A nanobody against the IPT/TIG domain of BACOVA_02650

The site on the IPT/TIG domain of BACOVA_02650, from Bacteroides ovatus, is a patchwork of strands and loops where nonpolar side chains lie beside polar and charged groups. A binder has to fit this uneven surface while compensating for the water it strips away. The structures here are models, so every effect on binding is a prediction rather than a measurement.

Target sequence: PYITRISATYPIKPGDQMTVIGGNFYEVQAVYLSTEQPAKDGTRPVDVQEITNYEVNNKYSQITLTAPA

Starting nanobody (VHH): EVQLVESGGGLVQPGGSLRLSCAASGFTDDYSVDSWVRQAPGKGLEWIGRIDFLGNTKYNPSLKSLVTISRDNSKNTLYLQMNSLRAEDTATYYCARSAFEAYGFIIIFGGLDYWGQGTTVTVSS

The predicted pose of the binder on its target:
Amino acid sequence: PYITRISATYPIKPGDQMTVIGGNFYEVQAVYLSTEQPAKDGTRPVDVQEITNYEVNNKYSQITLTAPA
Amino acid sequence: EVQLVESGGGLVQPGGSLRLSCAASGFTDDYSVDSWVRQAPGKGLEWIGRIDFLGNTKYNPSLKSLVTISRDNSKNTLYLQMNSLRAEDTATYYCARSAFEAYGFIIIFGGLDYWGQGTTVTVSS
């Protein structure tokens, strides 16, 4: 998978809808939201929360999720 | 060099137990091997389960009673414990690492981009 942008209303509040725009979302198994920006070199962020109620569109190019608390 | 090496396969009697290991090396990030998949002779791939970077496990519902996945991060090693094995569990067992993408505050896992060579388990009376 790859991400090109995130569409959301900022500042993001619990319950807000977010759209992750990218491609190759065919086999998405898990989505996490970090409290700090993850390093792009693959360094694991310390504080993350799994998002379980996400949806992938029928073109596998967008993931819609609800911001948690 | 990224390497995933499975071990622990072999012949086991029905009803028996077996623990498979997957040693990972060469990754430059904190995301390690997380998944097990198997392929019975003449069949397609069957996902067994994964353990995420929080330590939470998810399993194929049809296999959940048979298997337990664990990980020892100090050894960069993934384990698959299998119990009450049946002839239909005869397969080549692969460990693998999930592909991921991180952007802003979002991390996505999906697909498997690094695979081991497999270890063969034969369950036969």

Residues are numbered sequentially along each chain, not by an antibody scheme.

1. I108V/G111P, both in CDR3, is predicted to bind better than the start. Val108 keeps the contacts of Ile108 with target Pro1, Phe25, Val28 and Ile63, but no longer reaches Ile3. Pro111 gives up glycine's backbone hydrogen bond to target Glu27 and only grazes that loop, while binder Phe109 gains contact with target Ala30. The contacts do not readily explain the gain, though proline may stiffen CDR3 in a useful shape. Both swaps are kept.

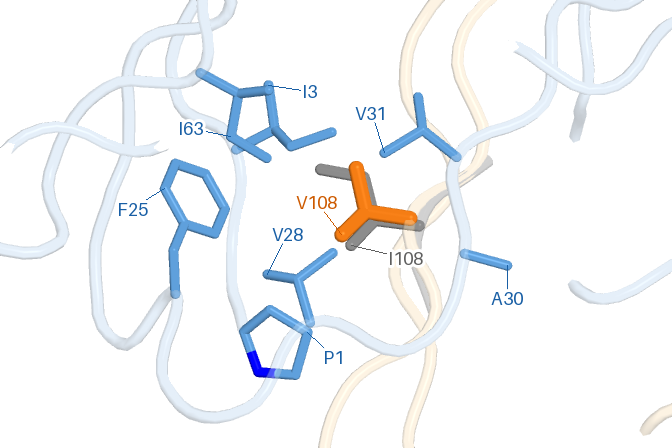
I108V near target Pro1, Ile3, Phe25, Val28 and Ile63, with the old side chain gray, the new one orange and target residues blue. These views use one predicted model apiece and draw its polar contacts as dashes; the text follows the consensus of the predictions, so the two can differ.

2. With S98A/A99S in CDR3, computed binding goes up. Ala98 rests against target Gln29, which Ser98 only brushed, and position 99 stays at the fringe of target Pro1. Binder Pro111 now meets target Tyr26, while binder Val108 loses target Pro1. The loop may be settling slightly differently, but neither swap can be credited alone. Both carry forward.

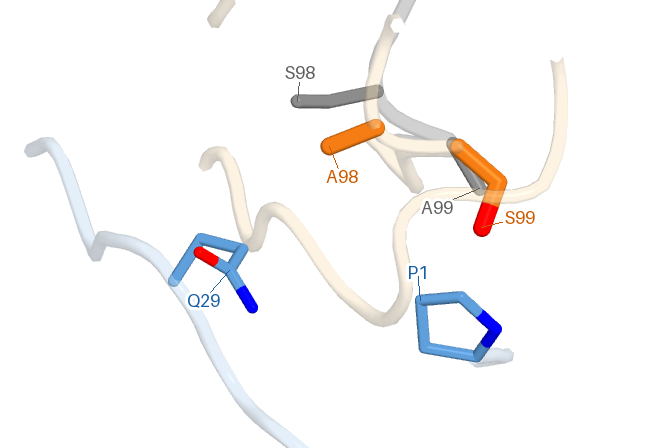
S98A/A99S beside target Pro1 and Gln29.

3. E101D/F105N in CDR3 brings a large predicted loss. In the best design so far, Glu101 lies along target Pro1, Tyr2 and Ile3 and hydrogen-bonds to the Ile3 backbone. Binder Phe105 pairs with the backbone of target Ser34 and covers Ser34 to Glu36. Both replacements are shorter and offer less nonpolar surface, but the design cannot be placed reliably, so the cause is uncertain. It is dropped.

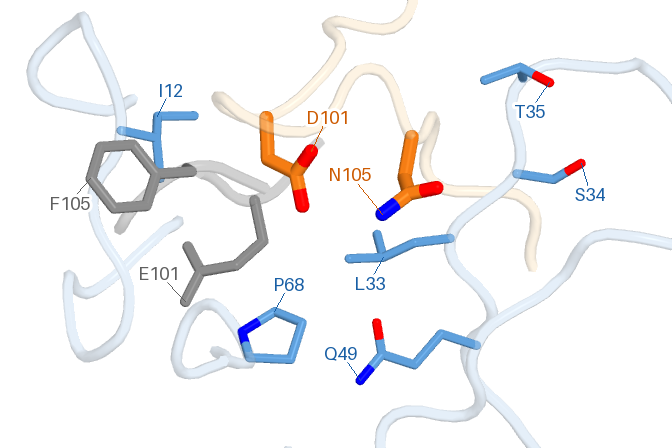
E101D/F105N, with the old binder laid onto the new pose, near target Ile12, Leu33, Ser34 and Thr35.

4. Y103W/I106Y in CDR3 makes predicted binding far weaker. Tyr103 had stretched along target Ile3 to Ile6, hydrogen-bonding to the Thr4 backbone, and binder Ile106 had sat among target Ile3, Ile6, Val20 and Leu33. No dependable arrangement emerges for the new residues. Larger rings may overcrowd this mostly aliphatic patch, and neither swap is kept.

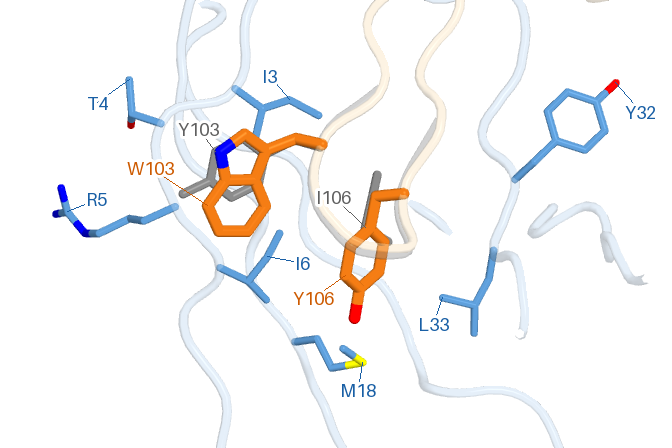
Y103W/I106Y with target Ile3, Thr4, Ile6, Met18 and Leu33.

5. D52L/G104N is predicted to be neutral. In CDR2, Leu52 removes a negative charge near target Glu50, but forfeits aspartate's hydrogen bond and close contact with target Tyr32. In CDR3, Asn104 hydrogen-bonds to target Gln37, which glycine hardly reached. Binder Arg50 also loses its salt bridge to target Glu50. Gains and losses plausibly cancel, and the best design so far stands.

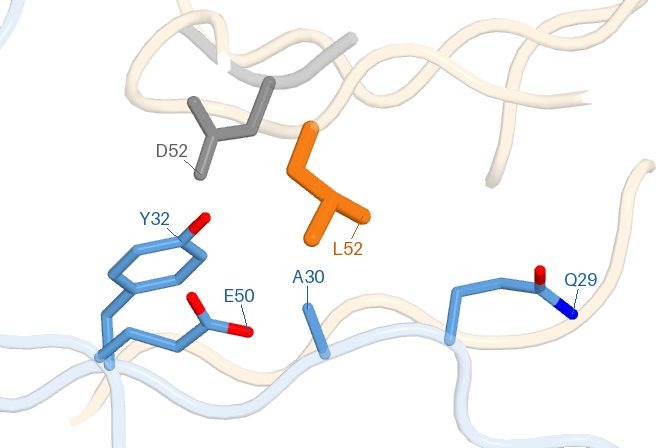
D52L near target Gln29, Ala30, Tyr32 and Glu50.

6. D30M/E101M leaves computed binding about level. Met30 in CDR1 keeps the backbone hydrogen bond to target Gly42, while its other contacts move from Gly42, Thr43 and Arg44 to Pro45. Met101 covers target Pro1 to Ile3 as glutamate did, without the hydrogen bond. This suggests that neither acidic group is essential. The swaps are not adopted.

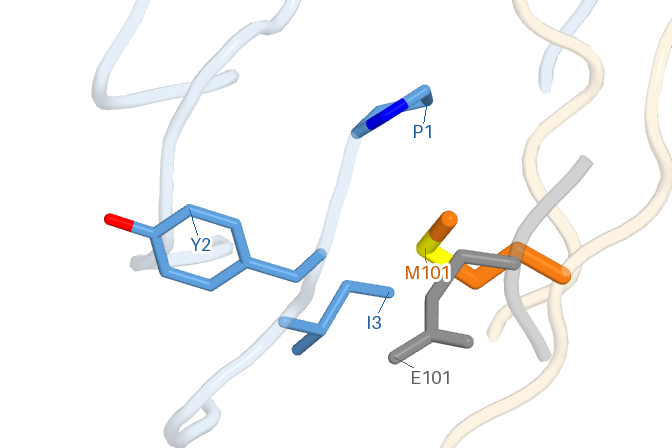
E101M alongside target Pro1, Tyr2 and Ile3.

7. Y31E/G110I is predicted to be strongly deleterious. Tyr31 in CDR1 had leaned on target Pro38, Arg44 and Pro45, and Gly110 in CDR3 had skimmed target Pro1 and Tyr26 to Gln29. The new complex is too uncertain to assign contacts. Losing a ring against the prolines could be costly, as could forcing a branched side chain into glycine's place. The design is set aside.

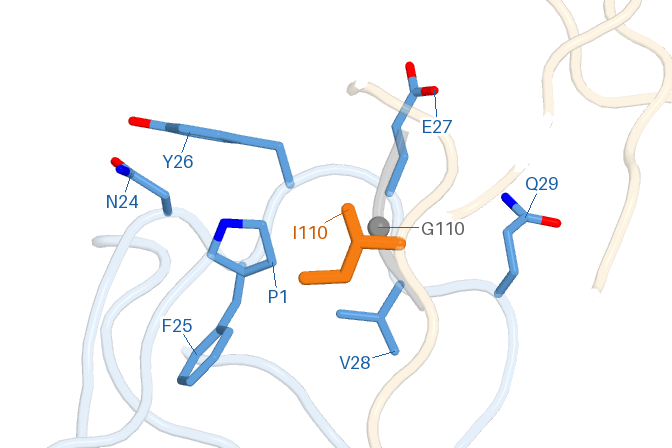
G110I near target Pro1 and the stretch from Asn24 to Gln29.

8. I106V/I107W in CDR3 is predicted to bind about as well as the best design so far. Val106 retains target Ile6, Val20 and Leu33 but loses Ile3. Trp107 preserves the backbone pairing with target Tyr32 and spreads beyond Tyr32 and Pro38 to Ser34, Pro45 and Val48. Losses elsewhere, including binder Glu101's hydrogen bond, may offset the wider coverage. Neither swap carries forward.

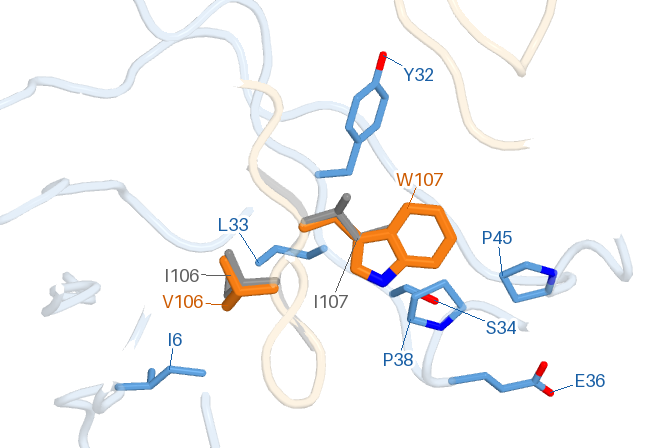
I106V/I107W among target Ile6, Tyr32, Leu33, Pro38 and Pro45.

9. D30S/F105Q gives a predicted gain. Gln105 keeps the main-chain pairing with target Ser34, adds a hydrogen bond to that residue's backbone, and lies against Glu36 and Gln37. Binder Ile106 also reaches target Met18. Ser30 lets go of target Gly42 and Thr43 and only brushes Arg44. An amide may suit the polar strand end better than a phenyl ring, although the swaps are not tested separately. This becomes the best design so far.

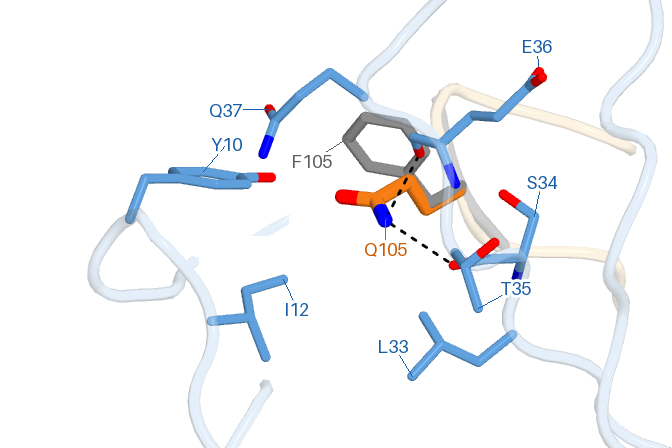
F105Q with target Ser34, Thr35, Glu36 and Gln37.

10. With Y103I/I107Y, computed binding goes down sharply. Ile103 still touches target Ile3 and Ile6, but loses Thr4, Arg5 and tyrosine's hydrogen bond. Tyr107 holds the pairing with target Tyr32 and adds Pro38 and Pro45. Binder Glu101's hydrogen bond and binder Lys58's salt bridge also disappear. Since a large ring at 107 was tolerated in design 8, losing Tyr103 is the likelier cause. Both swaps are discarded.

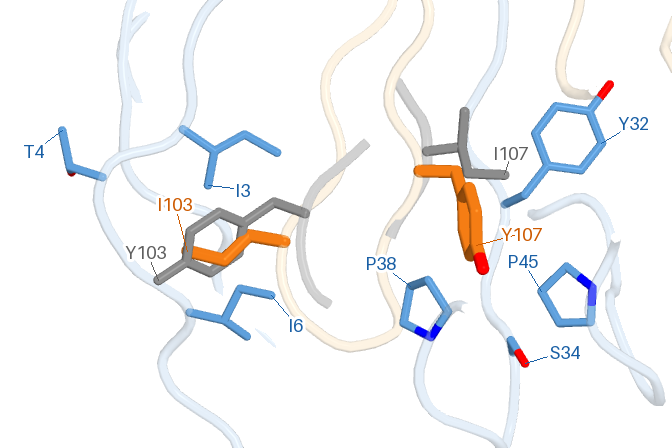
Y103I/I107Y near target Ile3, Thr4, Ile6, Tyr32, Pro38 and Pro45.

11. S30D/V33I in CDR1 produces no clear change in predicted binding. The restored Asp30 contacts target Arg44 and hydrogen-bonds to it through the binder backbone, while Ile33 reaches target Tyr32, which valine only grazed. Binder Ile106, Phe109 and Pro111 meanwhile lose target Met18, Ala30 and Tyr26, respectively, perhaps balancing the closer CDR1. The swaps are left behind.

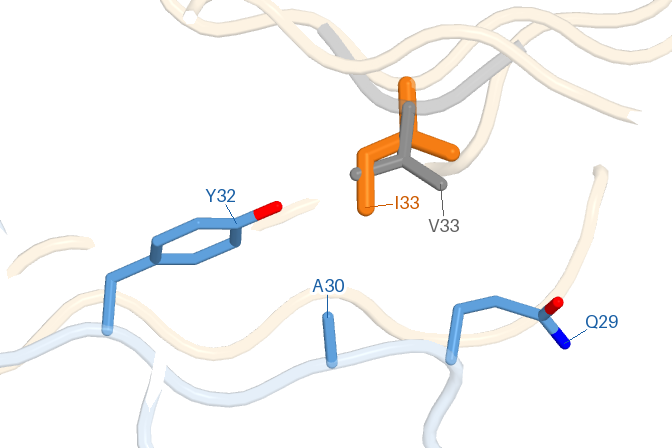
V33I beside target Gln29, Ala30 and Tyr32.

12. S30D/Q105N is predicted to be neutral. Asp30 finds no lasting partner this time, where serine had brushed target Arg44. Asn105 keeps glutamine's hydrogen bonding to target Ser34, and trades Glu36 and Gln37 for a hydrogen bond and contact with Tyr10. Either amide seems acceptable here, which casts suspicion on Asp101 in design 3. The best design so far is unchanged.

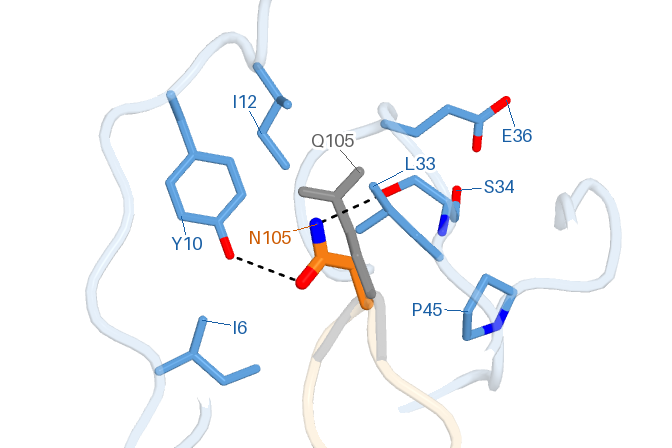
Q105N with target Tyr10, Ser34 and Glu36.

13. After A98H/E101A, computed binding holds roughly steady. His98 lies against target Gln29, which alanine only skims in the best design so far. Ala101 still touches target Pro1 to Ile3, without glutamate's hydrogen bond. Binder Arg50 and Lys58 lose their salt bridges to target Glu50, so these polar links appear dispensable or compensated. Neither swap is retained.

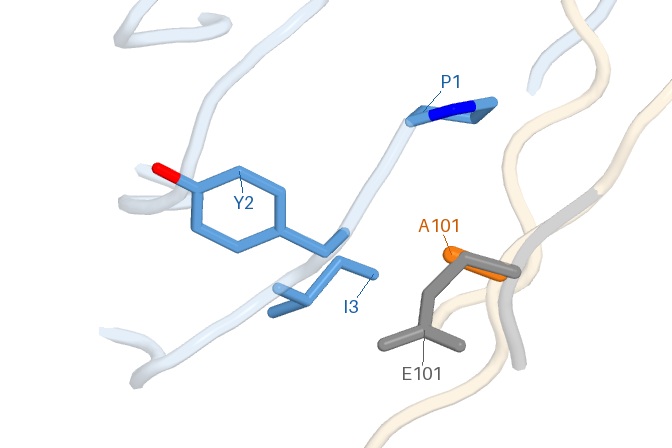
E101A next to target Pro1, Tyr2 and Ile3.

14. Q105N/I107L yields neither a clear predicted gain nor a loss. Asn105 withdraws from target Glu36 and Gln37 but stays hydrogen-bonded to Ser34. Leu107 pairs with target Tyr32 as isoleucine did and also touches Pro38. The preserved backbone bonds may explain why so little changes. The design is not taken forward.

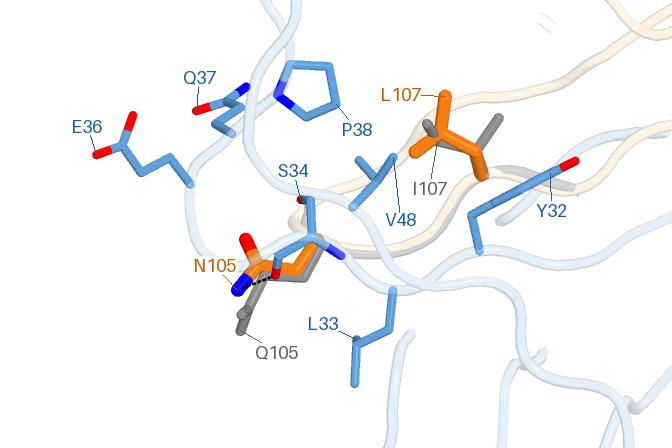
Q105N/I107L near target Tyr32, Ser34, Gln37 and Pro38.

15. Y103L/I106M is predicted to bind worse. Leu103 touches only target Ile3, giving up tyrosine's reach to Thr4, Arg5 and Ile6 along with its hydrogen bond. Met106 keeps target Ile6, Met18 and Val20 and exchanges Leu33 for Leu65. Because that nonpolar patch remains covered, position 103 is the more likely source of the loss. Both swaps are rejected.

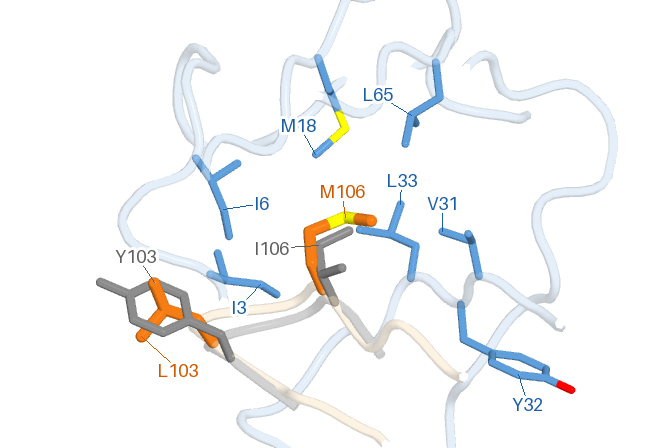
Y103L/I106M among target Ile3, Ile6, Met18, Leu33 and Leu65.

Design 9 is the best overall and carries D30S/S98A/A99S/F105Q/I108V/G111P. Its predicted binding is far stronger than the start's, with moderate confidence in the modeled interface.

Final sequence: EVQLVESGGGLVQPGGSLRLSCAASGFTDSYSVDSWVRQAPGKGLEWIGRIDFLGNTKYNPSLKSLVTISRDNSKNTLYLQMNSLRAEDTATYYCARASFEAYGQIIVFGPLDYWGQGTTVTVSS

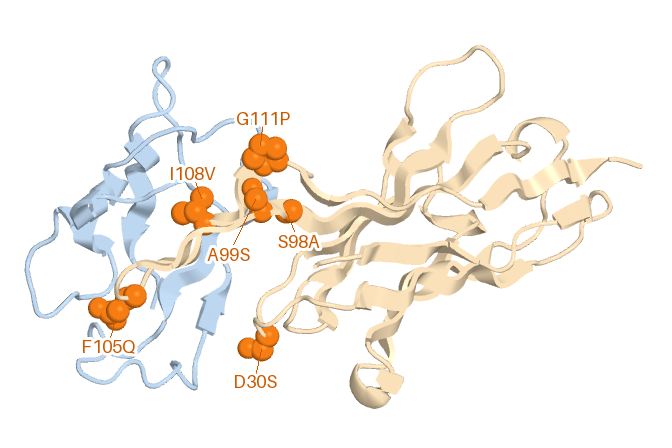
The final complex, with the target pale blue, the binder pale orange and side chains that differ from the start as orange spheres.

The predictions favor a CDR3 that runs along the target like an added strand, with the backbones of binder positions 105, 107 and 109 bonded to target Ser34, Tyr32, Ala30 and Gln29. On the binder, they favor tyrosine at 103, whose ring and hydroxyl suit target Ile3 to Ile6, and an amide at 105 near target Ser34. Compact aliphatic side chains fit the nonpolar patches: isoleucine or valine at binder 106, and valine at 108 together with Pro111. Binder Ala98 and Ser99 are favored as a pair. CDR2 covers target Tyr32 and supplies salt bridges to Glu50, though those bridges seem less critical.

Binder position 107 accepts isoleucine, leucine or tryptophan, 101 accepts glutamate, methionine or alanine, and 30 is permissive. The predictions argue most consistently against replacing binder Tyr103, and advise caution with Asp101, Tyr106, Glu31 and Ile110. Each of these was tried alongside another swap, so individual blame remains an inference.